# Designing a nanobody against RuvC

The target is the crossover junction endodeoxyribonuclease RuvC from Chlorobaculum parvum.

Target sequence: MIVLGVDPGSRKTGYGVIAEAEGRLSVLGCGLIRPAASGTLHERIGQLCSGLEEVIANMKPEAVALETAFVGRNVRSALILGQVRGAVLATVIKLGLPVREYAPREIKLAVTGTGAARKEQVASMLPRLLGLEEAPKPLDVTDALGIAYCDLSRGASLTGHCGMTGSGKSRSKGWAAFVDAHPELLA

Starting nanobody, numbered sequentially rather than by an antibody scheme: EVQLLESGGGLVQPGGSLRLSCAASGRAFPKFTFAWFRQAPGKERELVSEINPKGSTYYADSVKGRFTISRDNSKNTLYLQMNSLKPEDTAVYYCNARRKTKTIDFDYWGQGTLVTVSS

Folding the sequences together gives this model.
């Protein structure tokens, strides 16, 4: 299962692509889409959509995950984000991909075990879950990976709350259970 | 389409050699900076070697003189020649490709190939 997470923004949009196979997660790609700073909002949205199409063509995700939109305190920023999100959704749907949305609390819960986590706590935990040396910079990229991680965790966990795979005895060891389920990684 | 597929991993005795390959699809191969990373069980993923589009190379101190990174733009393939292998070189080796354009950053990874160095 290959999922593209997107963290939309008019000046920077983060993307992260994660594959899940037999309980193992692998980051296939990540980065930023940075429309030209001198462009109008509409020009930047167009460049964002073109960049997203290129990522989708390159990585062939099976689904796209987004964070649900919430109306913030700044109406102007909320309207701009709404335009950006609408364009992202249209692009993805026209390419024939399913879209799944997650609340910020769901993403935080999936990554940290608590829906009350701060963004910095999510960023500190996510590299260990994905086998990365450090959180990708800037946070927009890390946020996009967290969204994709949440989607894959929800698809795997709702019927078997025991986590990634393996026997019940190995669950107390987390990483050890993953390694036991994937002996090819050791040999 | 850009995909990275590693090969050439396996079991080898200390002092032996292996050559890792990373096949990359896509017409932009010459514009990417490529790297090899490795991750031993229970350890963080670490940079092993890197080669930029102009052919400039970097090596981690632990592999200098033993490993050689190279790229063949005509075959869209990245290589890591690993000589004088030690047990501490045992890890999953990952191919990485990075590129920045005016409007988009790319940071792509392969799924890895296992190298085991033991008697």
């Amino acid at each position: 299962m290959i999922v593209l997470g997107v963290d939309p923004g008019s000046r920077k949009t983060g993307y992260g692509v994660i594959a899940e196979a037999e309980g193992r997660l692998s980051v296939l790609g990540c980065g930023l889409i940075r429309p030209a700073a001198s462009g109008t909002l509409h020009e930047r949205i167009g460049q964002l959509c073109s960049g997203l199409e290129e990522v989708i063509a390159n990585m062939k995700p099976e689904a796209v995950a987004l964070e649900t939109a919430f109306v913030g305190r700044n109406v102007r920023s909320a309207l701009i984000l709404g335009q950006v999100r609408g364009a992202v959704l249209a692009t993805v749907i026209k390419l024939g991909l399913p879209v799944r949305e997650y609340a910020p609390r769901e993403i935080k819960l999936a990554v940290t075990g608590t829906g009350a986590a701060r963004k910095e706590q999510v960023a500190s935990m996510l590299p260990r879950l994905l086998g990365l040396e450090e959180a990708p910079k800037p946070l927009d990229v890390t946020d996009a990976l967290g969204i994709a991680y949440c989607d894959l965790s929800r698809g795997a966990s709702l019927t078997g709350h025991c986590g990634m795979t393996g026997s019940g005895k190995s669950r107390s060891k987390g990483w050890a259970a993953f390694v036991d389920a994937h002996p090819e990684l050791l040999a | 389409e850009v995909q990275l597929l590693e090969s050439g991993g396996g079991l080898v005795q200390p002092g032996g050699s292996l050559r890792l390959s990373c096949a990359a699809s896509g017409r932009a191969f010459p514009k990417f900076t490529f790297a090899w990373f490795r991750q031993a069980p229970g350890k963080e993923r670490e940079l092993v070697s890197e080669i930029n589009p102009k052919g400039s190379t970097y090596y981690a101190d632990s592999v200098k003189g033993r490993f050689t990174i190279s790229r063949d733009n005509s075959k869209n393939t990245l290589y890591l020649q690993m000589n004088s292998l030690k047990p501490e070189d045992t890890a999953v080796y990952y191919c990485n490709a990075r590129r920045k354009t005016k409007t988009i950053d790319f940071d792509y990874w392969g799924q890895g190939t296992l190298v085991t160095v033991s008697s």

Every structure and outcome here is a computed prediction, with no assay behind it.

## The CDR3 strand

Does serine in place of the binder's Asp105 make binding tighter or looser? This CDR3 aspartate forms a salt bridge with the target's Arg34, rests against Leu32, and makes backbone hydrogen bonds to Tyr15 and Leu32.

Looser, by prediction, so the starting design remains the running best. The variant cannot be placed reliably on the target. Serine could in principle keep the backbone bonds, which suggests that the charge pairing matters.

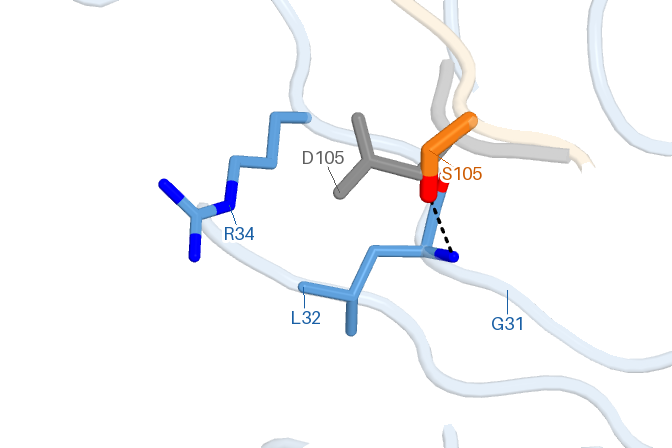
Serine (orange) in place of the binder's Asp105 (gray), with the target's Gly31, Leu32 and Arg34 in blue. Each close-up shows one of several predicted models, with close polar atoms joined by dashes; only those that persist from model to model count as bonds in the text.

What is the expected outcome of leucine in place of the binder's Thr103? The threonine touches the target's Pro35 and shares a backbone hydrogen bond with Arg34.

Predicted binding improves, and Leu103 is carried forward. It keeps the backbone bond and now lies against the target's Ile33 and Gln47. A longer, nonpolar side chain probably covers this patch better.

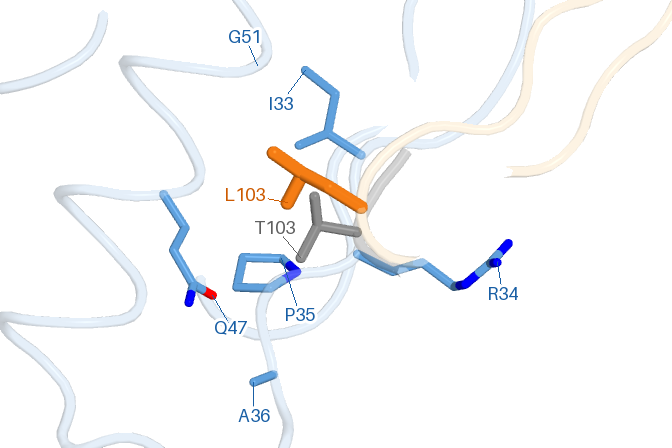
Leucine in place of Thr103, with the target's Ile33, Arg34, Pro35 and Gln47.

Suppose the binder has tryptophan in place of Phe106: what happens to binding? The phenylalanine only grazes the target's Tyr15, Cys30, Glu54 and Asn58.

It is predicted to improve greatly, and Trp106 joins the running best. The larger ring presses against Glu54, Val55, Asn58 and Met59 on a target helix, apparently filling space that phenylalanine leaves open. Elsewhere, the binder's Phe37, Arg45 and Leu103 gain packing against the target's Glu133, Gly131 and Gly51 respectively, while its Val2 leaves the target's Asn58.

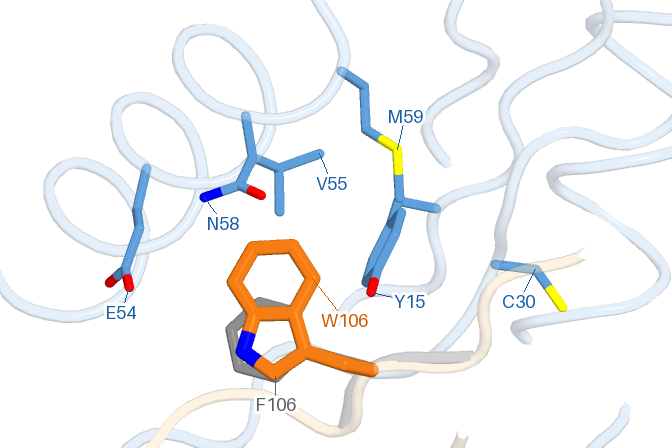
Tryptophan in place of Phe106, with the target's Glu54, Val55, Asn58 and Met59.

How does a binder with leucine in place of Trp106 compare with the running best? The substitution removes the ring that spans the target helix from Glu54 to Met59.

It is modelled to bind far more weakly, so tryptophan stays. No dependable bound arrangement emerges. Being hydrophobic seems insufficient here, since leucine lacks the reach and flat face of the ring.

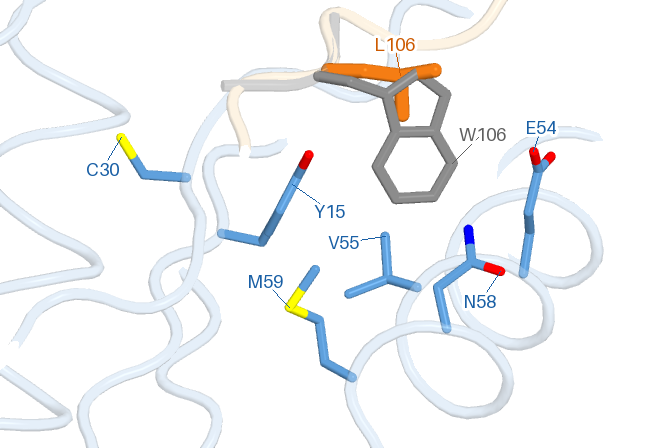
Leucine in place of Trp106, with the target's Glu54, Val55, Asn58 and Met59.

Is the binder likely to gain or lose affinity with proline in place of Ile104? The isoleucine nestles among the target's Tyr15, Gly51, Glu54 and Val55.

A large loss is predicted, and Ile104 is kept. The variant's position on the target is uncertain. Proline shortens the side chain's reach and constrains the backbone, which may disturb the hydrogen bonds that both neighbours make to the target.

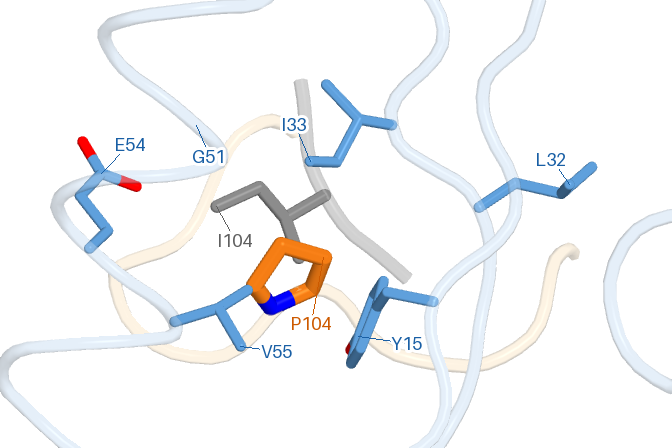
Proline in place of Ile104, with the target's Tyr15, Gly51, Glu54 and Val55.

Does tyrosine in place of the binder's Leu103 tighten or loosen binding? The leucine contacts the target's Ile33, Gln47 and Gly51, and its backbone bonds to Arg34.

Neither: predicted binding is about equal, and leucine stays. Tyrosine keeps the backbone bond, lies along the target's Arg34, Pro35 and Ala36, and both touches and hydrogen bonds to Gln47. The binder's Thr101 loses its bond to the target's Arg34, so gains and losses may cancel.

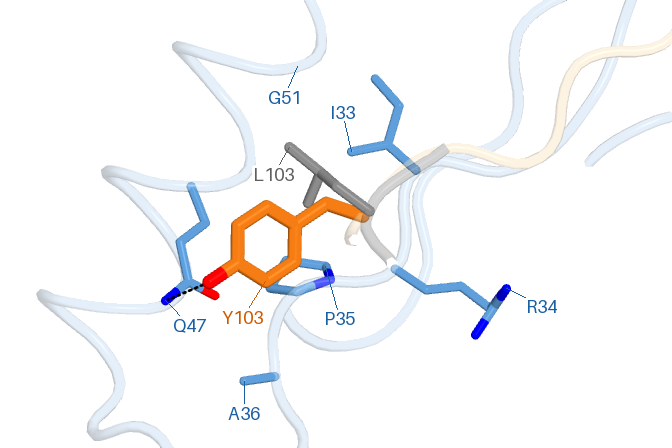
Tyrosine in place of Leu103, with the target's Arg34, Pro35, Ala36 and Gln47.

## The strand and its flanks

What outcome is expected from glutamine in place of the binder's Ile104 together with isoleucine in place of Tyr108? Ile104 contacts the target's Tyr15, Gly51, Glu54 and Val55, while the tyrosine hydrogen bonds to the target's Asn58 and leans on Met59.

Computed binding is severely impaired, and neither substitution is kept. Gln104 touches the target's Ile33 and Gly51, bonding to the glycine's backbone, and Ile108 still reaches the target's Met59. Some packing is lost elsewhere too. A polar amide in a largely nonpolar site is a plausible cause, but this round cannot separate the substitutions.

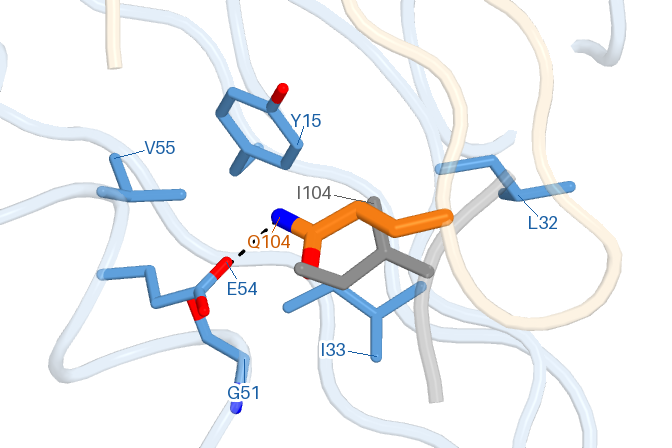
Glutamine in place of Ile104, with the target's Tyr15, Ile33, Gly51 and Val55.

Suppose the binder carries serine in place of Tyr108, the partner of the target's Asn58 and Met59. What happens to binding?

It is expected to weaken, so tyrosine stays. Serine only brushes the target's Leu28, Gly29 and Met59. The binder's Asp105 also loses packing against the target's Arg34, and its Asp107 loses a salt bridge to the target's Lys137. A small polar residue may give this end of CDR3 too little support.

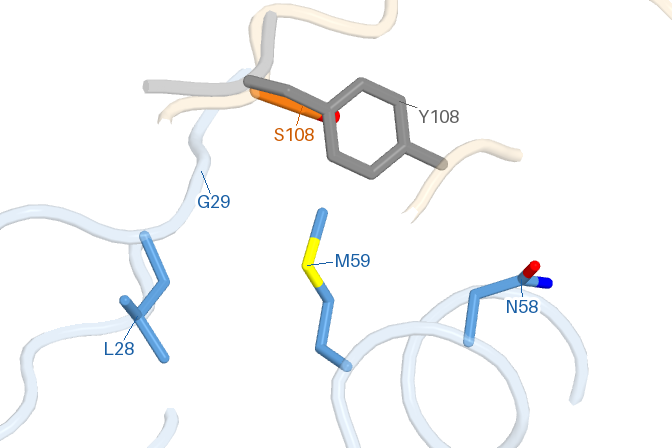
Serine in place of Tyr108, with the target's Leu28, Gly29, Asn58 and Met59.

How does the binder fare with aspartate in place of Thr101? The threonine's backbone hydrogen bonds to the target's Arg34.

It binds more weakly in the prediction, and Thr101 is retained. The backbone bond disappears, as does the salt bridge from the binder's Asp107 to the target's Lys137. The new carboxylate sits near the target's Glu54, so repulsion may contribute.

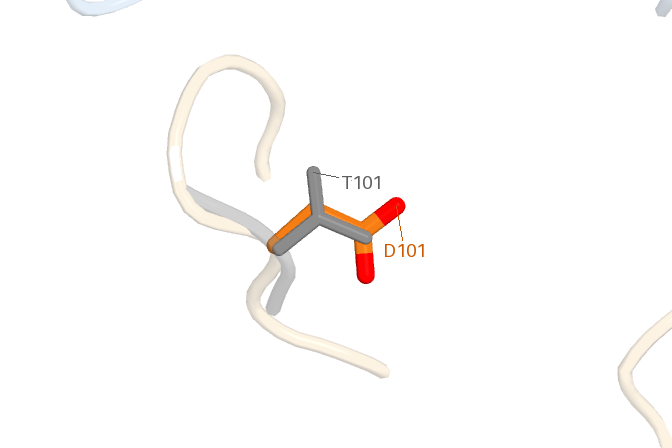
Aspartate in place of Thr101, with no target residue near enough to be drawn.

Is affinity likely to rise or fall with lysine in place of the binder's Arg98 and valine in place of Tyr108? The arginine pairs with the target's Glu133 but lies near the like-charged Lys137. The tyrosine contacts the target's Asn58 and Met59.

Affinity is predicted to rise, and both substitutions enter the running best. Lys98 makes no lasting contact, Val108 only skims the target's Leu28 and Gly29, and the binder's Asp107 loses its salt bridge. Relief of repulsion may help, but the contacts do not explain the gain, and neither substitution can be credited alone.

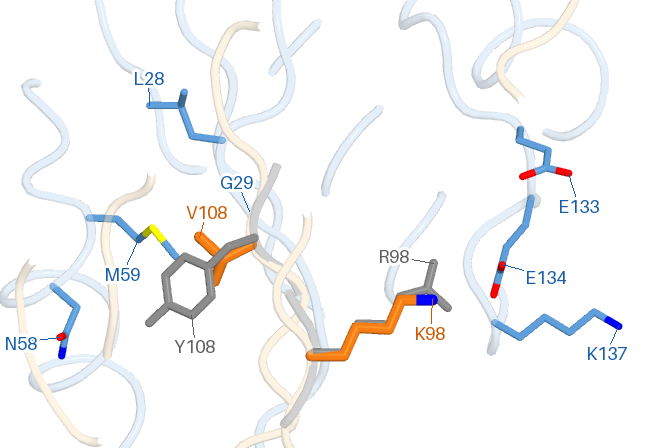
Valine in place of Tyr108 and lysine in place of Arg98, with the target's Leu28, Asn58, Met59, Glu133 and Lys137.

## CDR3 beside the target's helix and Arg34

Is binding tighter or looser with aspartate in place of the binder's Ile104, which sits against the target's Tyr15, Gly51, Glu54 and Val55?

Much looser, by prediction, so isoleucine stays. No trustworthy complex results. Burying a negative charge beside the target's Glu54 is probably costly, on top of giving up nonpolar packing.

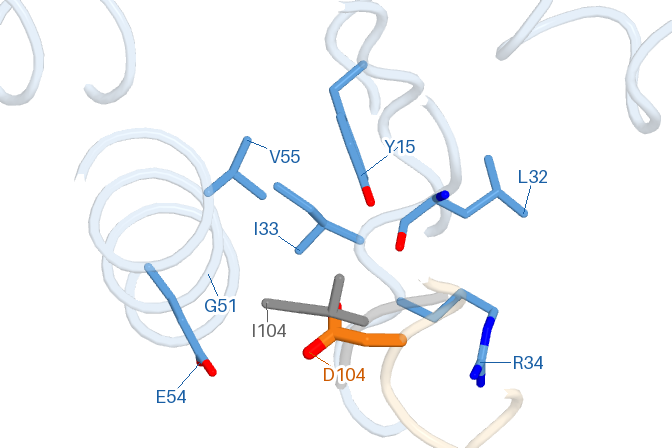
Aspartate in place of Ile104, laid onto the earlier design's pose, with the target's Tyr15, Gly51, Glu54 and Val55.

What is the expected result of arginine in place of the binder's Thr101, whose backbone bonds to the target's Arg34?

Modelled binding is impaired, and threonine remains. Yet arginine keeps the bond and adds a salt bridge to the target's Glu54, while the binder's Trp106 gains contact with the target's Tyr15. These contacts do not account for the loss. With both charges disfavored, threonine may simply suit the loop's shape.

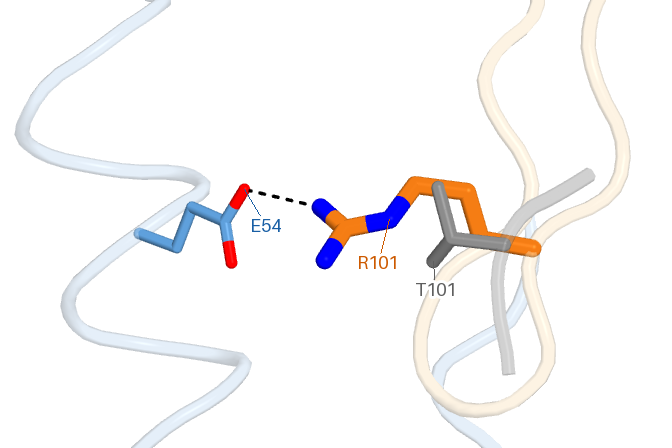
Arginine in place of Thr101, with the target's Glu54.

Suppose asparagine stands in place of the binder's Trp106, which covers the target's Glu54, Val55, Asn58 and Met59. What becomes of binding?

It is predicted to weaken sharply, and the substitution is dropped. The variant finds no convincing placement. A small polar amide presumably cannot cover the helix as the broad ring does.

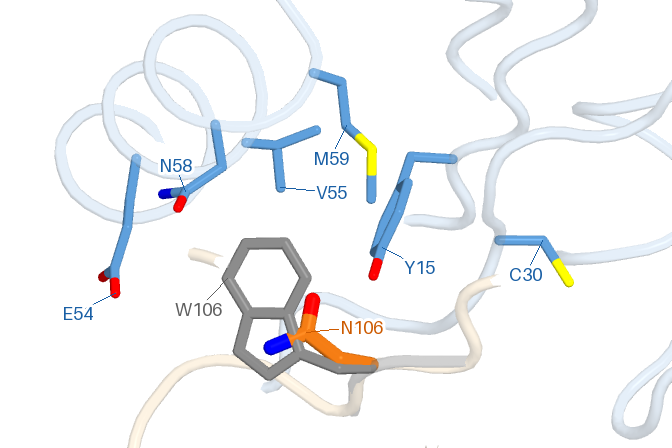
Asparagine in place of Trp106, laid onto the earlier design's pose, with the target's Glu54, Val55, Asn58 and Met59.

How does a binder with tyrosine in place of Lys100 compare with the running best? The lysine makes only glancing contact with the target's Arg34.

It is computed to bind far more weakly, so Lys100 stays. Tyrosine has no consistent contact with the target, leaving the size of the loss unexplained. An effect on the shape of CDR3 is one possibility.

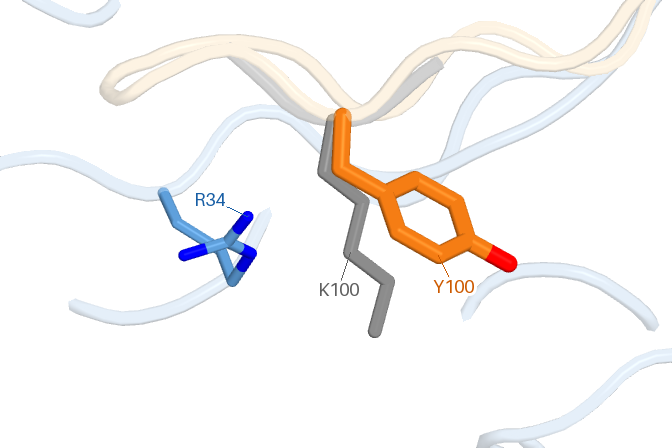
Tyrosine in place of Lys100, with the target's Arg34.

Does the binder stand to gain or lose affinity with threonine in place of Leu103? The leucine touches the target's Ile33, Gln47 and Gly51 and bonds to the backbone of Arg34.

A loss is predicted, and leucine is kept. Threonine, the starting residue, retains only the backbone bond. This supports the inference that side-chain packing here adds to binding.

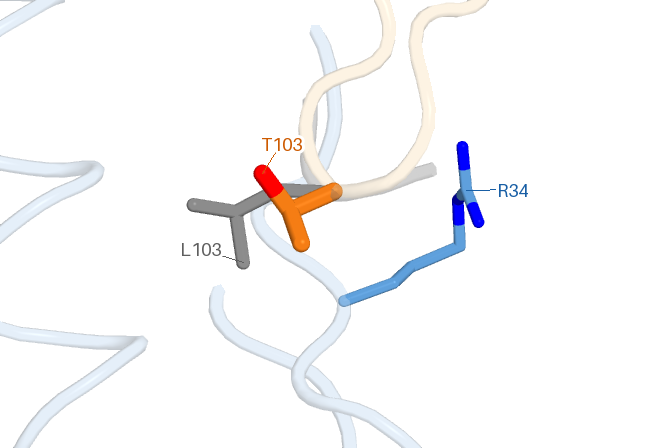
Threonine in place of Leu103, with the old binder laid onto the new pose and the target's Arg34 drawn.

## Around the target's Glu54

Does phenylalanine in place of the binder's Arg27 make binding tighter or looser? This CDR1 arginine forms a salt bridge with the target's Glu54.

Neither: it is predicted to bind about as well, and Arg27 stays. Phenylalanine makes no stable contact, and the target's Asn58 trades a hydrogen bond with the binder's Glu1 for packing with its Val2. The salt bridge appears dispensable.

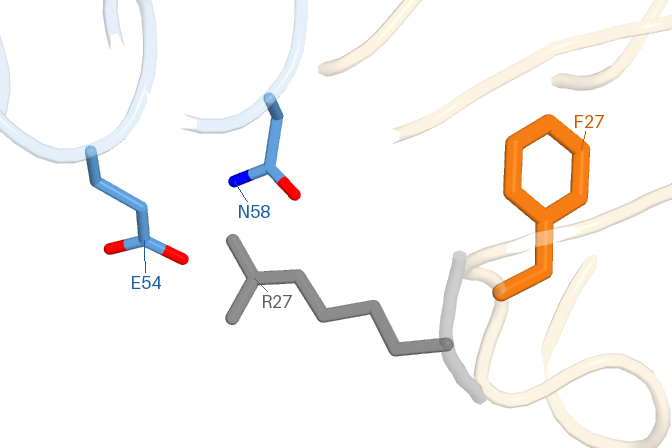
Phenylalanine in place of Arg27, with the target's Glu54 and Asn58.

What outcome is expected from leucine in place of the binder's Arg27 plus tyrosine in place of Trp106? The arginine pairs with the target's Glu54, and the tryptophan covers that residue along with Val55, Asn58 and Met59.

Predicted binding is comparable, and the running best is unchanged. Leu27 has no regular partner, while Tyr106 hydrogen bonds to the target's Glu54 and Asn58. An aromatic ring with a hydroxyl may offset lost packing through polar bonds, although tyrosine is not tested alone.

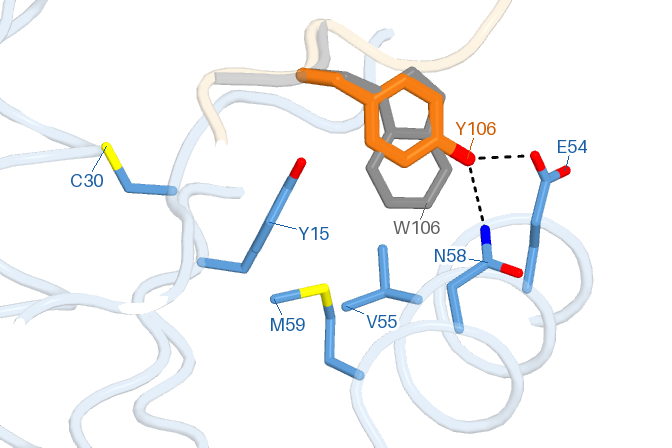
Tyrosine in place of Trp106, with the target's Glu54, Val55, Asn58 and Met59.

Suppose the binder has glutamate in place of Trp106, whose ring lies along the target helix from Glu54 to Met59. What happens to binding?

It is expected to weaken greatly, so tryptophan remains. Glutamate puts a negative charge near the target's Glu54, and the binder's Ile104 loses contact with the target's Val55. Repulsion and lost packing probably act together.

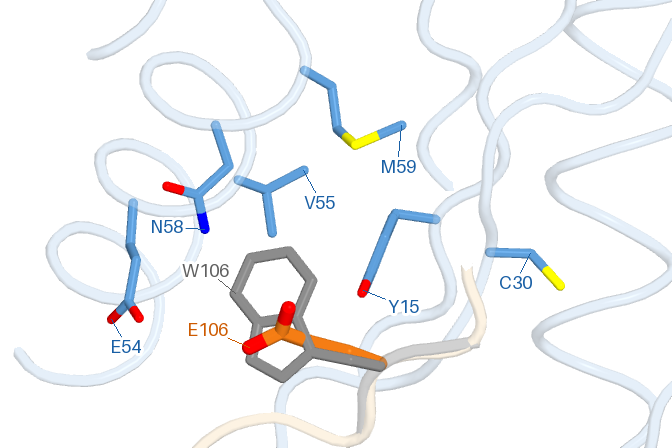
Glutamate in place of Trp106, with the target's Glu54, Val55, Asn58 and Met59.

## The whole interface

The best design overall carries lysine in place of Arg98, leucine in place of Thr103, tryptophan in place of Phe106 and valine in place of Tyr108. It is predicted to bind far better than the start, with a confidently modelled interface.

Final sequence: EVQLLESGGGLVQPGGSLRLSCAASGRAFPKFTFAWFRQAPGKERELVSEINPKGSTYYADSVKGRFTISRDNSKNTLYLQMNSLKPEDTAVYYCNAKRKTKLIDWDVWGQGTLVTVSS

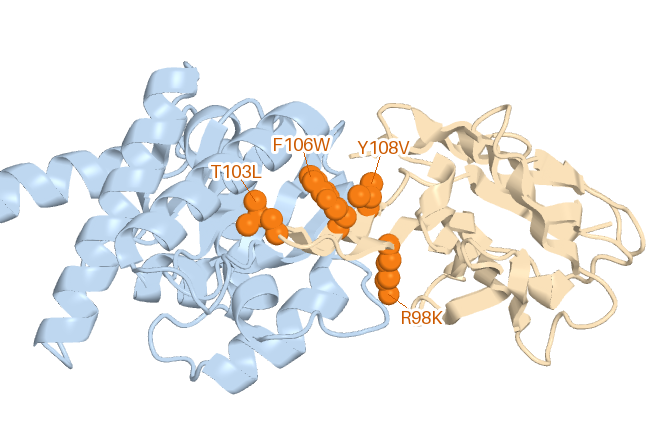
The final complex, with the target pale blue, the binder pale orange and side chains that differ from the start as orange spheres.

The predictions favor a binder that pairs backbone to backbone with the target, its residues 103, 105, 107 and 109 bonding to the target's Arg34, Leu32, Cys30 and Leu28. Along this stretch they favor a sizeable side chain at 103 (leucine or tyrosine), nonpolar isoleucine at 104, and aspartate at 105 opposite the target's Arg34. Position 106 does best with a large aromatic against the helix: tryptophan, or possibly tyrosine.

They disfavor proline or aspartate at binder position 104, and probably glutamine; serine at 105 or 108; and leucine, asparagine or glutamate at 106. Lys100 and Thr101 fare better than the replacements tried, while Lys98 and Val108 are supported only as a pair. At the target's Glu54, the predictions favor packing against the helix and keeping further negative charge away, and show no clear reward for a salt bridge.